The target is a ChrR-like cupin domain-containing protein from unclassified Candidatus Rokubacteria.

Target sequence: MIPAPVSLFVNAGDVAWTERRPGVSLKVLWEDPDGRHKAMLMRYAPGATIPRHRHLGDEQIFVLEGSVADDTGVCTAGNYARRPPGCLHSVVSETGALVFAVTSGPTEVL

Starting nanobody, numbered sequentially along the chain: DVQLQESGGGLVQAGGSLRLSCAASGSTVSDLDIGWWRQAPGKEREFVARINLLGITYLADSVKGRFTISIDSAENTLALQMNRLKPEDTAVYYCFARDESEYWGQGTQVTVSS

Computed backbone of the complex, before any changes:
Amino acid sequence: MIPAPVSLFVNAGDVAWTERRPGVSLKVLWEDPDGRHKAMLMRYAPGATIPRHRHLGDEQIFVLEGSVADDTGVCTAGNYARRPPGCLHSVVSETGALVFAVTSGPTEVL
Amino acid sequence: DVQLQESGGGLVQAGGSLRLSCAASGSTVSDLDIGWWRQAPGKEREFVARINLLGITYLADSVKGRFTISIDSAENTLALQMNRLKPEDTAVYYCFARDESEYWGQGTQVTVSS
């Protein structure tokens, strides 16, 4: 059997949240078999942080609710940010946030 | 701090089976995105199999139908059952896990003779 590729439809409400670290949870909506490329929702509790890290691949985000910031700027609801390969930063969400993210590689914690 | 230790490698004839084990310390295996990669001499490391944080399994196309990946919660180990082995499966097999960091085992040699 040789099936043609078809659309993937995911109801995000059917995907469980997994806590990645204190105050930061994610839902993986799709990932490739080796886990290098992912599409996910991320949820930040108010005041949650991600410590300093380097992106080894590309990350694109769209903020659905609240905001996330690093030392160079703030991305608020309805807006987009991109972390190109080599980007080094820490992230904080003062307000909490719900974010859609697509990644094409891991991060390296420093 | 997570540490991974592979075991179960060895020499086997084509068509045979081996079961690899990866013991984890410093974390519960079910809390890790964990799997197996392999590297043949002179080649790039390649994906073999993994279990994500939701327990969903993924296998490389080259091993589907022959390899099975599983977690033993009681022993806190990850297993790779390798059936119908081929000479092309000869490689060093690495246990790999990820949380916020990446962890690699030291590797175990699998050699499949024709």

All structures and outcomes here are computed predictions, not experimental measurements.

## Variant 1: L53F and Y58F

Q: Is the binder's L53F and Y58F pair a gain, a loss, or neutral for binding?

A: A predicted gain. Both replacements sit in CDR2. L53 only grazes target T18, whereas the larger F53 rests against T18 and R20. F58 gives up tyrosine's hydrogen bond to target E31 but still lies against E31 and P33. This variant alone cannot divide the credit. It becomes the parent, the best design so far, on which new replacements are made.

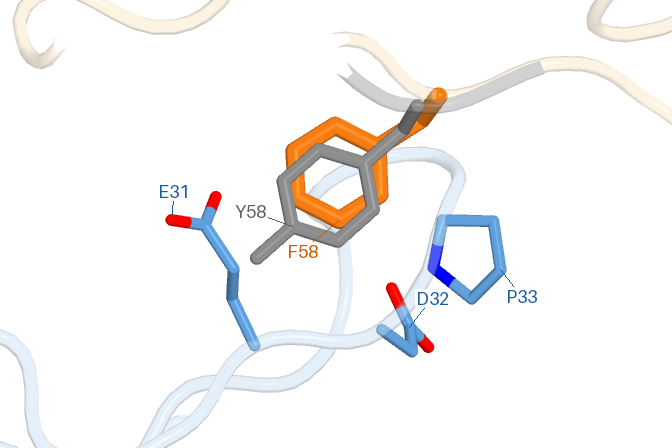
Y58F beside target E31, D32 and P33, with the old side chain gray, the new one orange and target residues blue. Only one of the repeated predictions is pictured each time, with dashes for its possible hydrogen bonds; the text follows the consensus of the predictions, so the two can differ.

## Variant 2: R98S

Q: Would R98S make the binder lose its grip?

A: No, its grip is predicted to tighten. In CDR3, R98 holds a positive charge near the target's positive K38. Serine makes no lasting target contact, so the benefit probably comes from removing repulsion. S98 joins the parent.

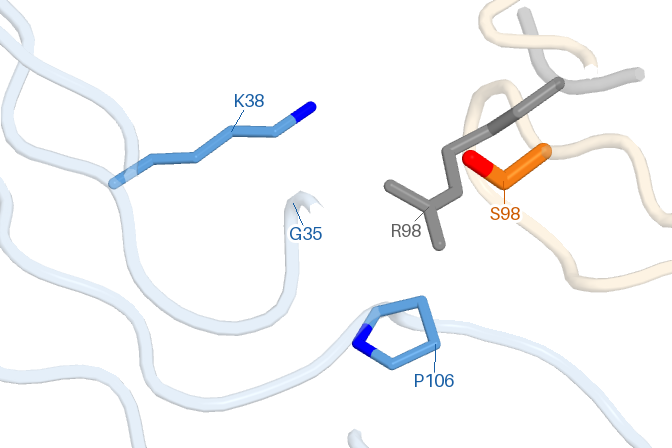
R98S with target G35, K38 and P106.

## Variant 3: N52R

Q: Would N52R be a step backward?

A: Yes, predicted binding worsens sharply. N52 in CDR2 hydrogen-bonds to target E31. Arginine might seem a natural partner for that glutamate, but the variant cannot be placed reliably on the target. Perhaps the long side chain does not fit. The parent keeps N52.

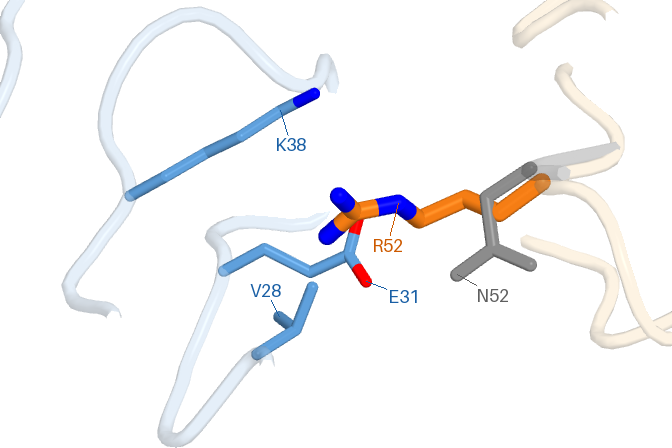
N52R laid onto the parent's pose, with target V28, E31 and K38.

## Variant 4: E100D

Q: Can E100D be regarded as beneficial?

A: No, it is predicted to be inconsequential. The shorter acid in CDR3 retains the salt bridge to target R21 and the backbone hydrogen bond to T107. A backbone bond with target E108 disappears at little apparent cost. The parent is unchanged.

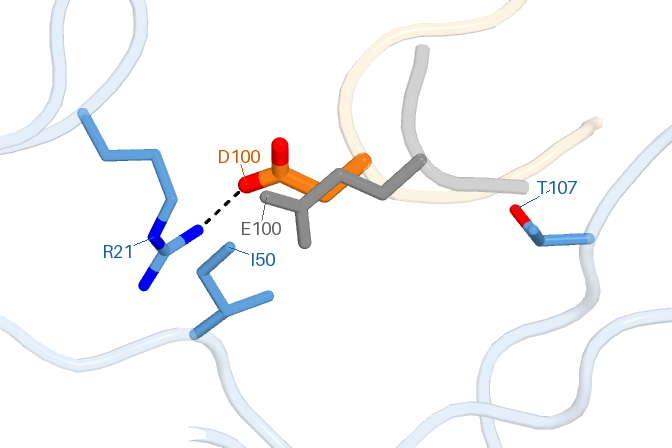
E100D with target R21, I50 and T107.

## Variant 5: F58Y

Q: Would you expect F58Y to help the binder engage its target?

A: No, modelled engagement seems unaffected. Restoring the hydroxyl restores the hydrogen bond to target E31, and either ring lies against E31 and P33. The bond may only repay the cost of separating both groups from water. F58 stays.

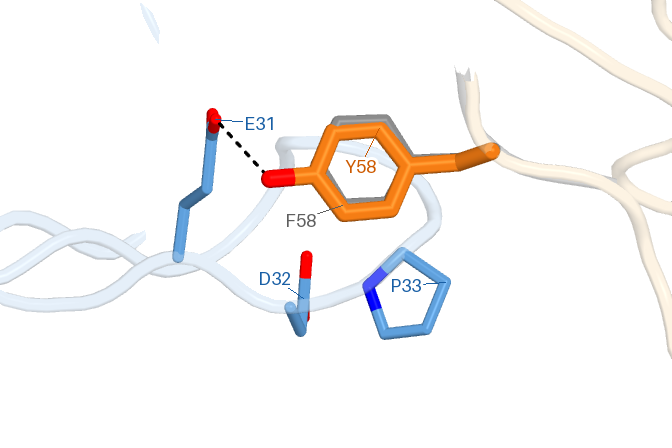
F58Y beside target E31, D32 and P33.

## Variant 6: F96V

Q: F96V: keep or toss, binding-wise?

A: Keep; predicted binding improves. Neither residue at this CDR3 position touches the target consistently, so the contacts do not explain the gain. V96 enters the parent.

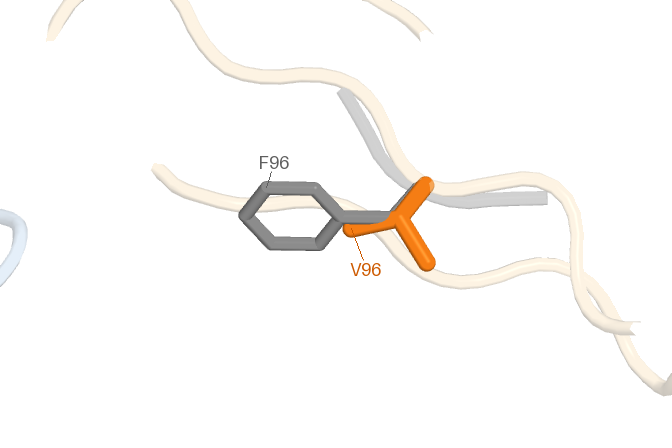
F96V, with no target residue close enough to be drawn.

## Variant 7: R50G

Q: Does R50G count as a gain, a loss, or neutral?

A: A large predicted loss. R50 in CDR2 forms a salt bridge with target E31, hydrogen-bonds to the backbone of D32 and P33, and leans on D34. Glycine has no side chain to do any of this, and no dependable binding pose emerges. R50 looks like an anchor for this target loop and is retained.

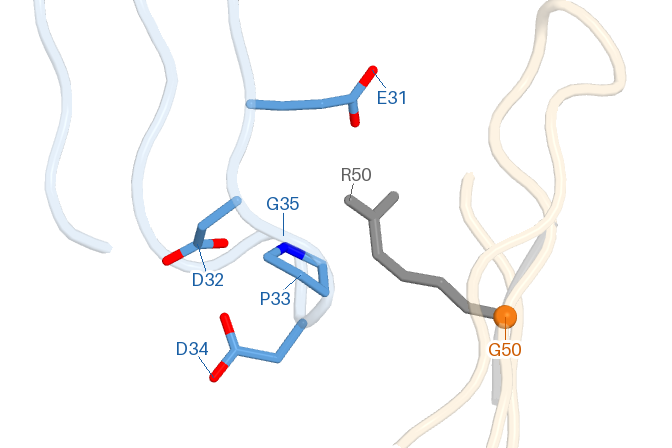
R50G laid onto the parent's pose, with target residues E31 through G35.

## Variant 8: L54D and S101D

Q: With L54D and S101D, would the binder lose grip?

A: Yes, its modelled grip loosens greatly. Position 54 in CDR2 skims target T18 before and after. In CDR3, D101 keeps serine's hydrogen bond to the target's V109 backbone and adds packing against E108 and V109.

Elsewhere, binder N52 gains packing against target E31, but binder D31 loses its backbone bond to target R20, and binder F53 loses its packing against target T18 and L26. The added negative charges may disturb the fit, though neither can be singled out here. Both are dropped.

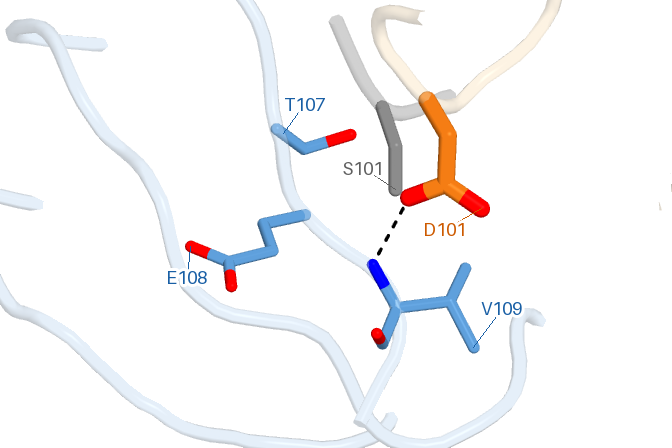
S101D with target T107, E108 and V109.

## Variant 9: E100L

Q: Would E100L set this binder back?

A: No, it is a predicted step forward. Leucine gives up the salt bridge to target R21, keeps the backbone bond to T107, and extends the packing from V109 to I50 and P51 as well. Covering this nonpolar target patch appears to be worth more than the charge pair. The parent takes on L100.

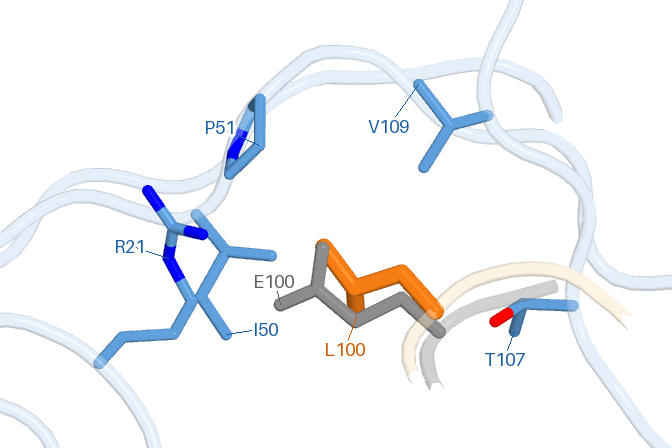
E100L among target R21, I50, P51, T107 and V109.

## Variant 10: L54D

Q: Is L54D on its own beneficial for engagement?

A: No, it is predicted to be detrimental. Aspartate turns a glancing contact with target T18 into a hydrogen bond, and binder N52 gains packing against target E31. However, binder R50 and F53 lose their contacts with target G35 and L26, respectively, which may outweigh those gains. L54D therefore probably explains part of variant 8's loss. L54 remains.

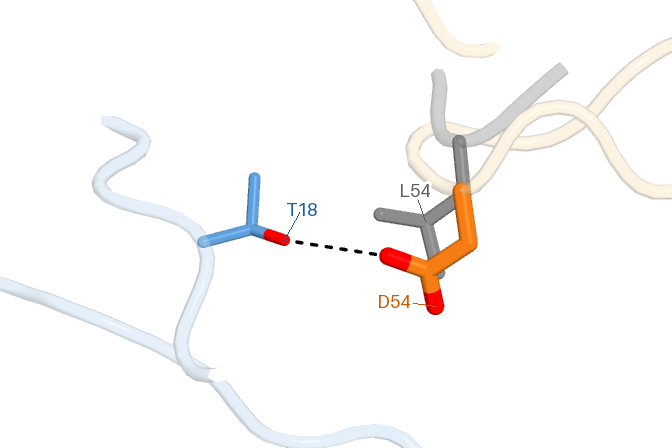
L54D beside target T18.

## Variant 11: F58Y

Q: Now that the parent carries V96 and L100, should F58Y help?

A: No, predicted engagement is about the same. Tyrosine again adds a hydrogen bond to target E31 with the same ring packing, while binder R50 now sits near the like-charged target K38. The hydroxyl seems optional, and the parent keeps F58.

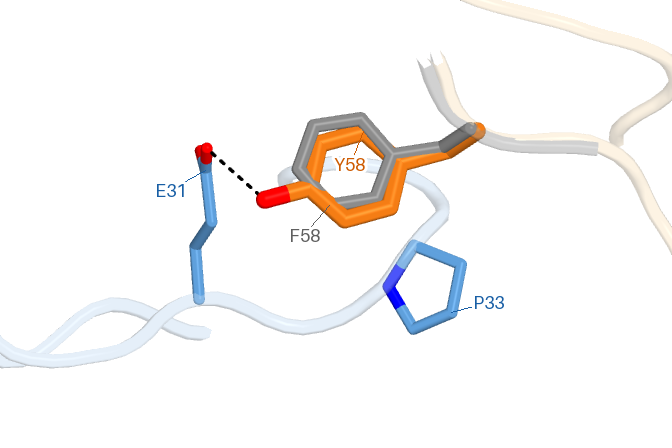
F58Y with target E31 and P33.

## Variant 12: F53G and E102R

Q: F53G with E102R: keep or toss?

A: Toss; predicted binding worsens. F53 covers target T18, R20, L26 and V28, whereas glycine merely brushes the first two. In CDR3, R102 trades a salt bridge with target R36 for one with E108, stays against P106 and adds a backbone bond with T107.

The pose shifts too. Among other changes, binder D99 gains a salt bridge to target R21, while binder W37, R50 and L100 each lose a packing contact. The missing ring is a plausible cause, but the two effects cannot be separated.

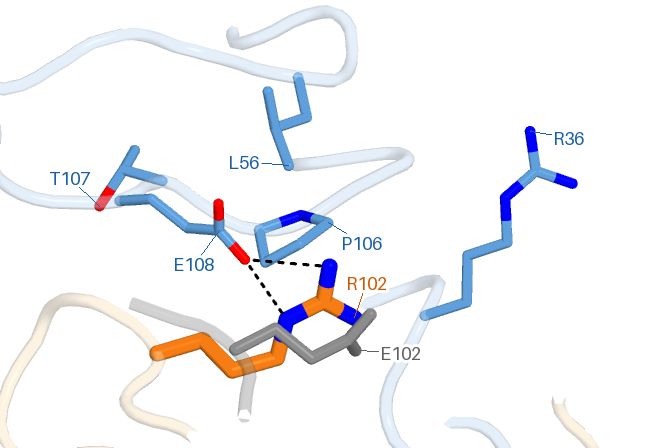
E102R with target R36, L56, P106, T107 and E108.

## Variant 13: F58V

Q: How would you label F58V: gain, loss, or neutral?

A: A loss, and predicted to be large. Valine still touches target P33 but no longer reaches E31. Other contacts change as well: binder R50 loses target G35, and binder L100 exchanges target P51 and V109 for R20. A small branched side chain apparently cannot seat the binder as the ring does. The parent stands.

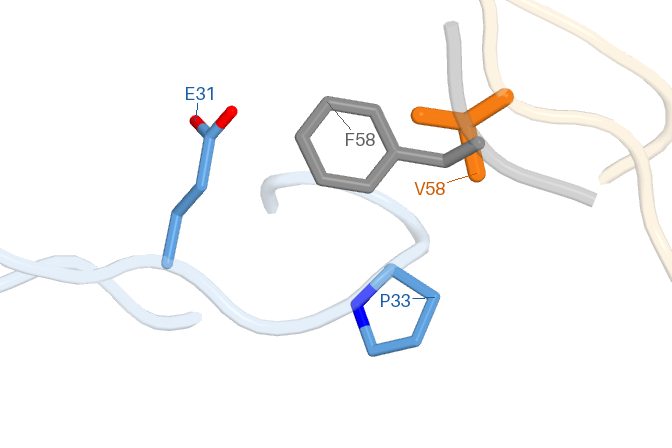
F58V beside target E31 and P33.

## Variant 14: F53L

Q: Would reverting with F53L loosen the binder's grip?

A: Yes, its predicted grip becomes far looser. Leucine retains packing against target R20 but not T18, L26 or V28, and binder L100 also loses target I50 and P51. The broad ring seems better able to span these target strands. Since F58Y is neutral, this points to L53F as the source of variant 1's gain. F53 stays.

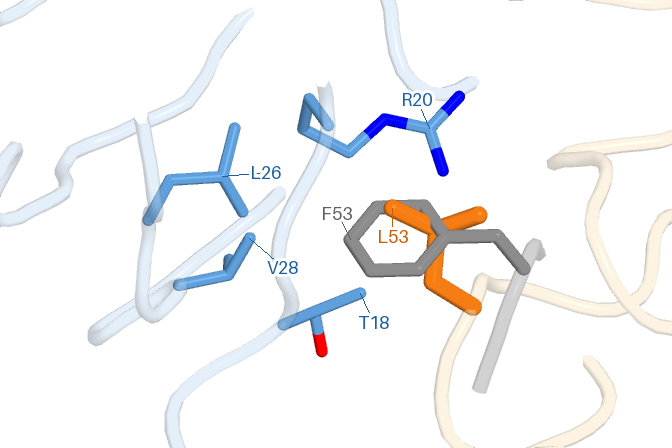
F53L with target T18, R20, L26 and V28.

## Variant 15: N52H and S101K

Q: Would N52H with S101K be a step backward?

A: Yes, a long one in the predictions. In the parent, N52 hydrogen-bonds to target E31, and S101 to the target's V109 backbone. With bulkier residues at both positions, the binder finds no reliable placement. Crowding at either could be responsible, and neither replacement is kept.

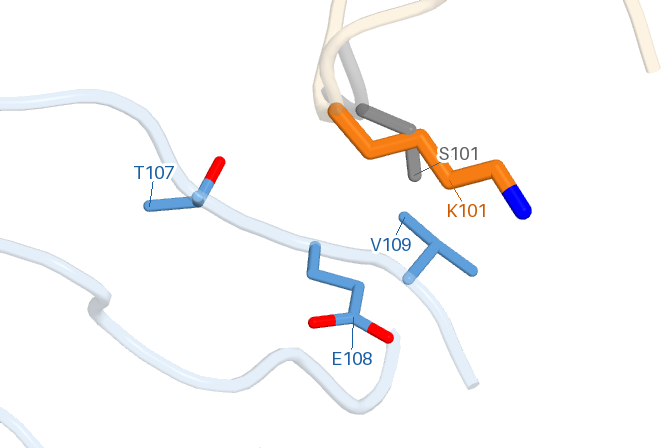
S101K laid onto the parent's pose, with target T107, E108 and V109.

## Variant 16: F58L

Q: Can F58L be considered beneficial?

A: No, it is predicted to be highly detrimental. The parent's ring lies against target E31 and P33, but with leucine the bound arrangement becomes uncertain. Aromatic faces often stack well on proline, which could explain why phenylalanine and tyrosine both serve here while valine and leucine do not. F58 is retained.

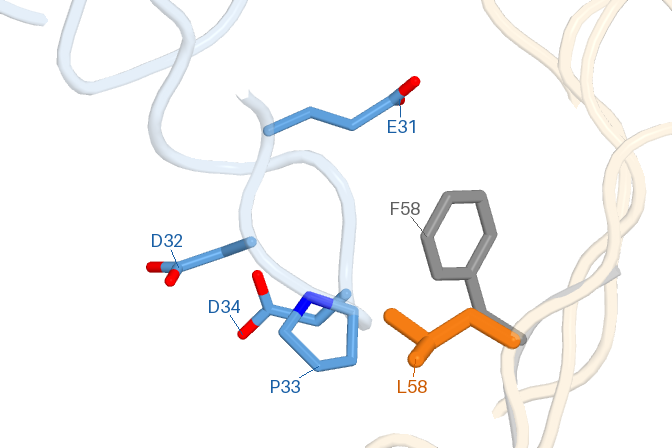
F58L laid onto the parent's pose, with target residues E31 through D34.

## Variant 17: D33R and L100R

Q: Would you expect D33R with L100R to help?

A: No, the pair is expected to hinder engagement severely. D33 in CDR1 forms a salt bridge with target K38, though it also lies near the acidic E31. Binder L100 covers target I50, P51 and V109. The variant has no trustworthy pose to inspect, but one arginine might repel target K38, and the other might suit the nonpolar patch near target R21 poorly. Their shares are unknown, and both are discarded.

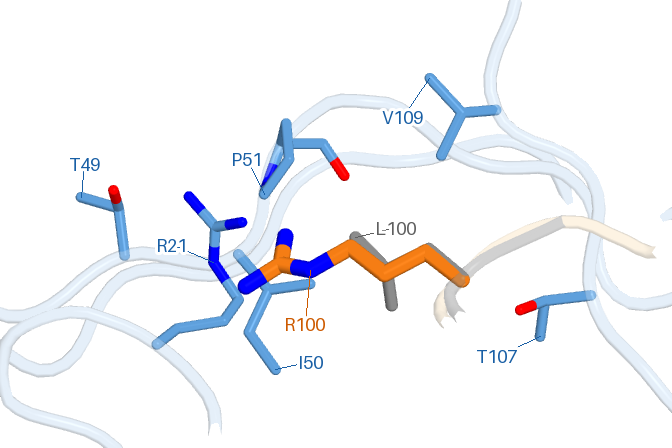
L100R laid onto the parent's pose, with nearby target residues including R21, I50, P51 and V109.

## Variant 18: N52I and S101V

Q: N52I plus S101V: keep or toss?

A: Toss; computed binding is far worse. I52 hardly reaches target E31, and V101 sits against target H53 and V109 without serine's hydrogen bond. The pose shifts, and binder D31, R50 and F53 lose contacts with target R20, G35 and L26, respectively. The new packing apparently cannot make up for the lost polar links, though neither replacement is tested alone.

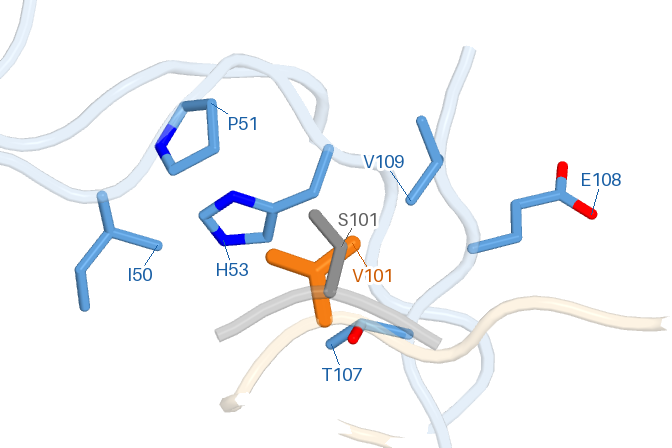
S101V with the parent laid onto the new pose, near target residues including H53, E108 and V109.

## What this target wants

The best design carries L53F, Y58F, F96V, R98S and E100L. It is predicted to bind far better than the starting nanobody, with a confidently modelled interface.

Final sequence: DVQLQESGGGLVQAGGSLRLSCAASGSTVSDLDIGWWRQAPGKEREFVARINFLGITFLADSVKGRFTISIDSAENTLALQMNRLKPEDTAVYYCVASDLSEYWGQGTQVTVSS

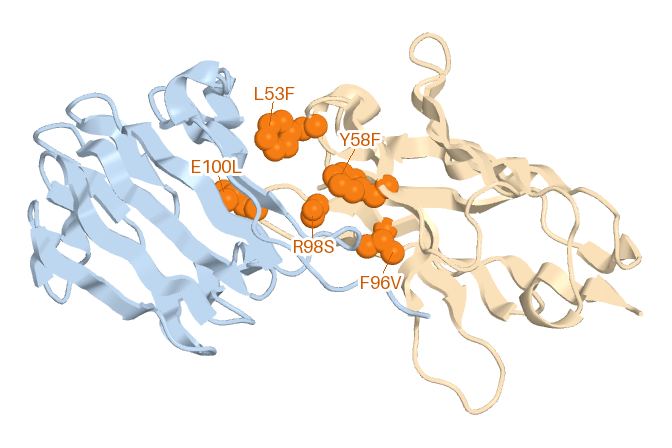
The final complex, with the target pale blue, the binder pale orange and side chains that differ from the start as orange spheres.

Around the target's E31 and the loop that follows, the predictions favor a binder with arginine at 50, asparagine at 52 and an aromatic ring, phenylalanine or tyrosine, at 58. Framework residues W37 and F47 also rest on this loop, although neither is varied.

Two other patches appear to reward nonpolar coverage. Binder F53 spans target T18, R20, L26 and V28, and leucine at binder position 100 suits target I50, P51 and V109 better than an acid does. The binder's D33 and E102 pair with target K38 and R36, and its small, polar S101 bonds to the target's V109 backbone, but these three are only ever replaced alongside another residue. Valine at binder position 96 is favored for reasons the contacts do not reveal.

In the binder, the predictions argue against arginine at 52 or 98, aspartate at 54, stripping away R50's side chain, and giving up the ring at 53 or 58. They also suggest that an extra hydrogen bond is worth little unless the packing around it survives.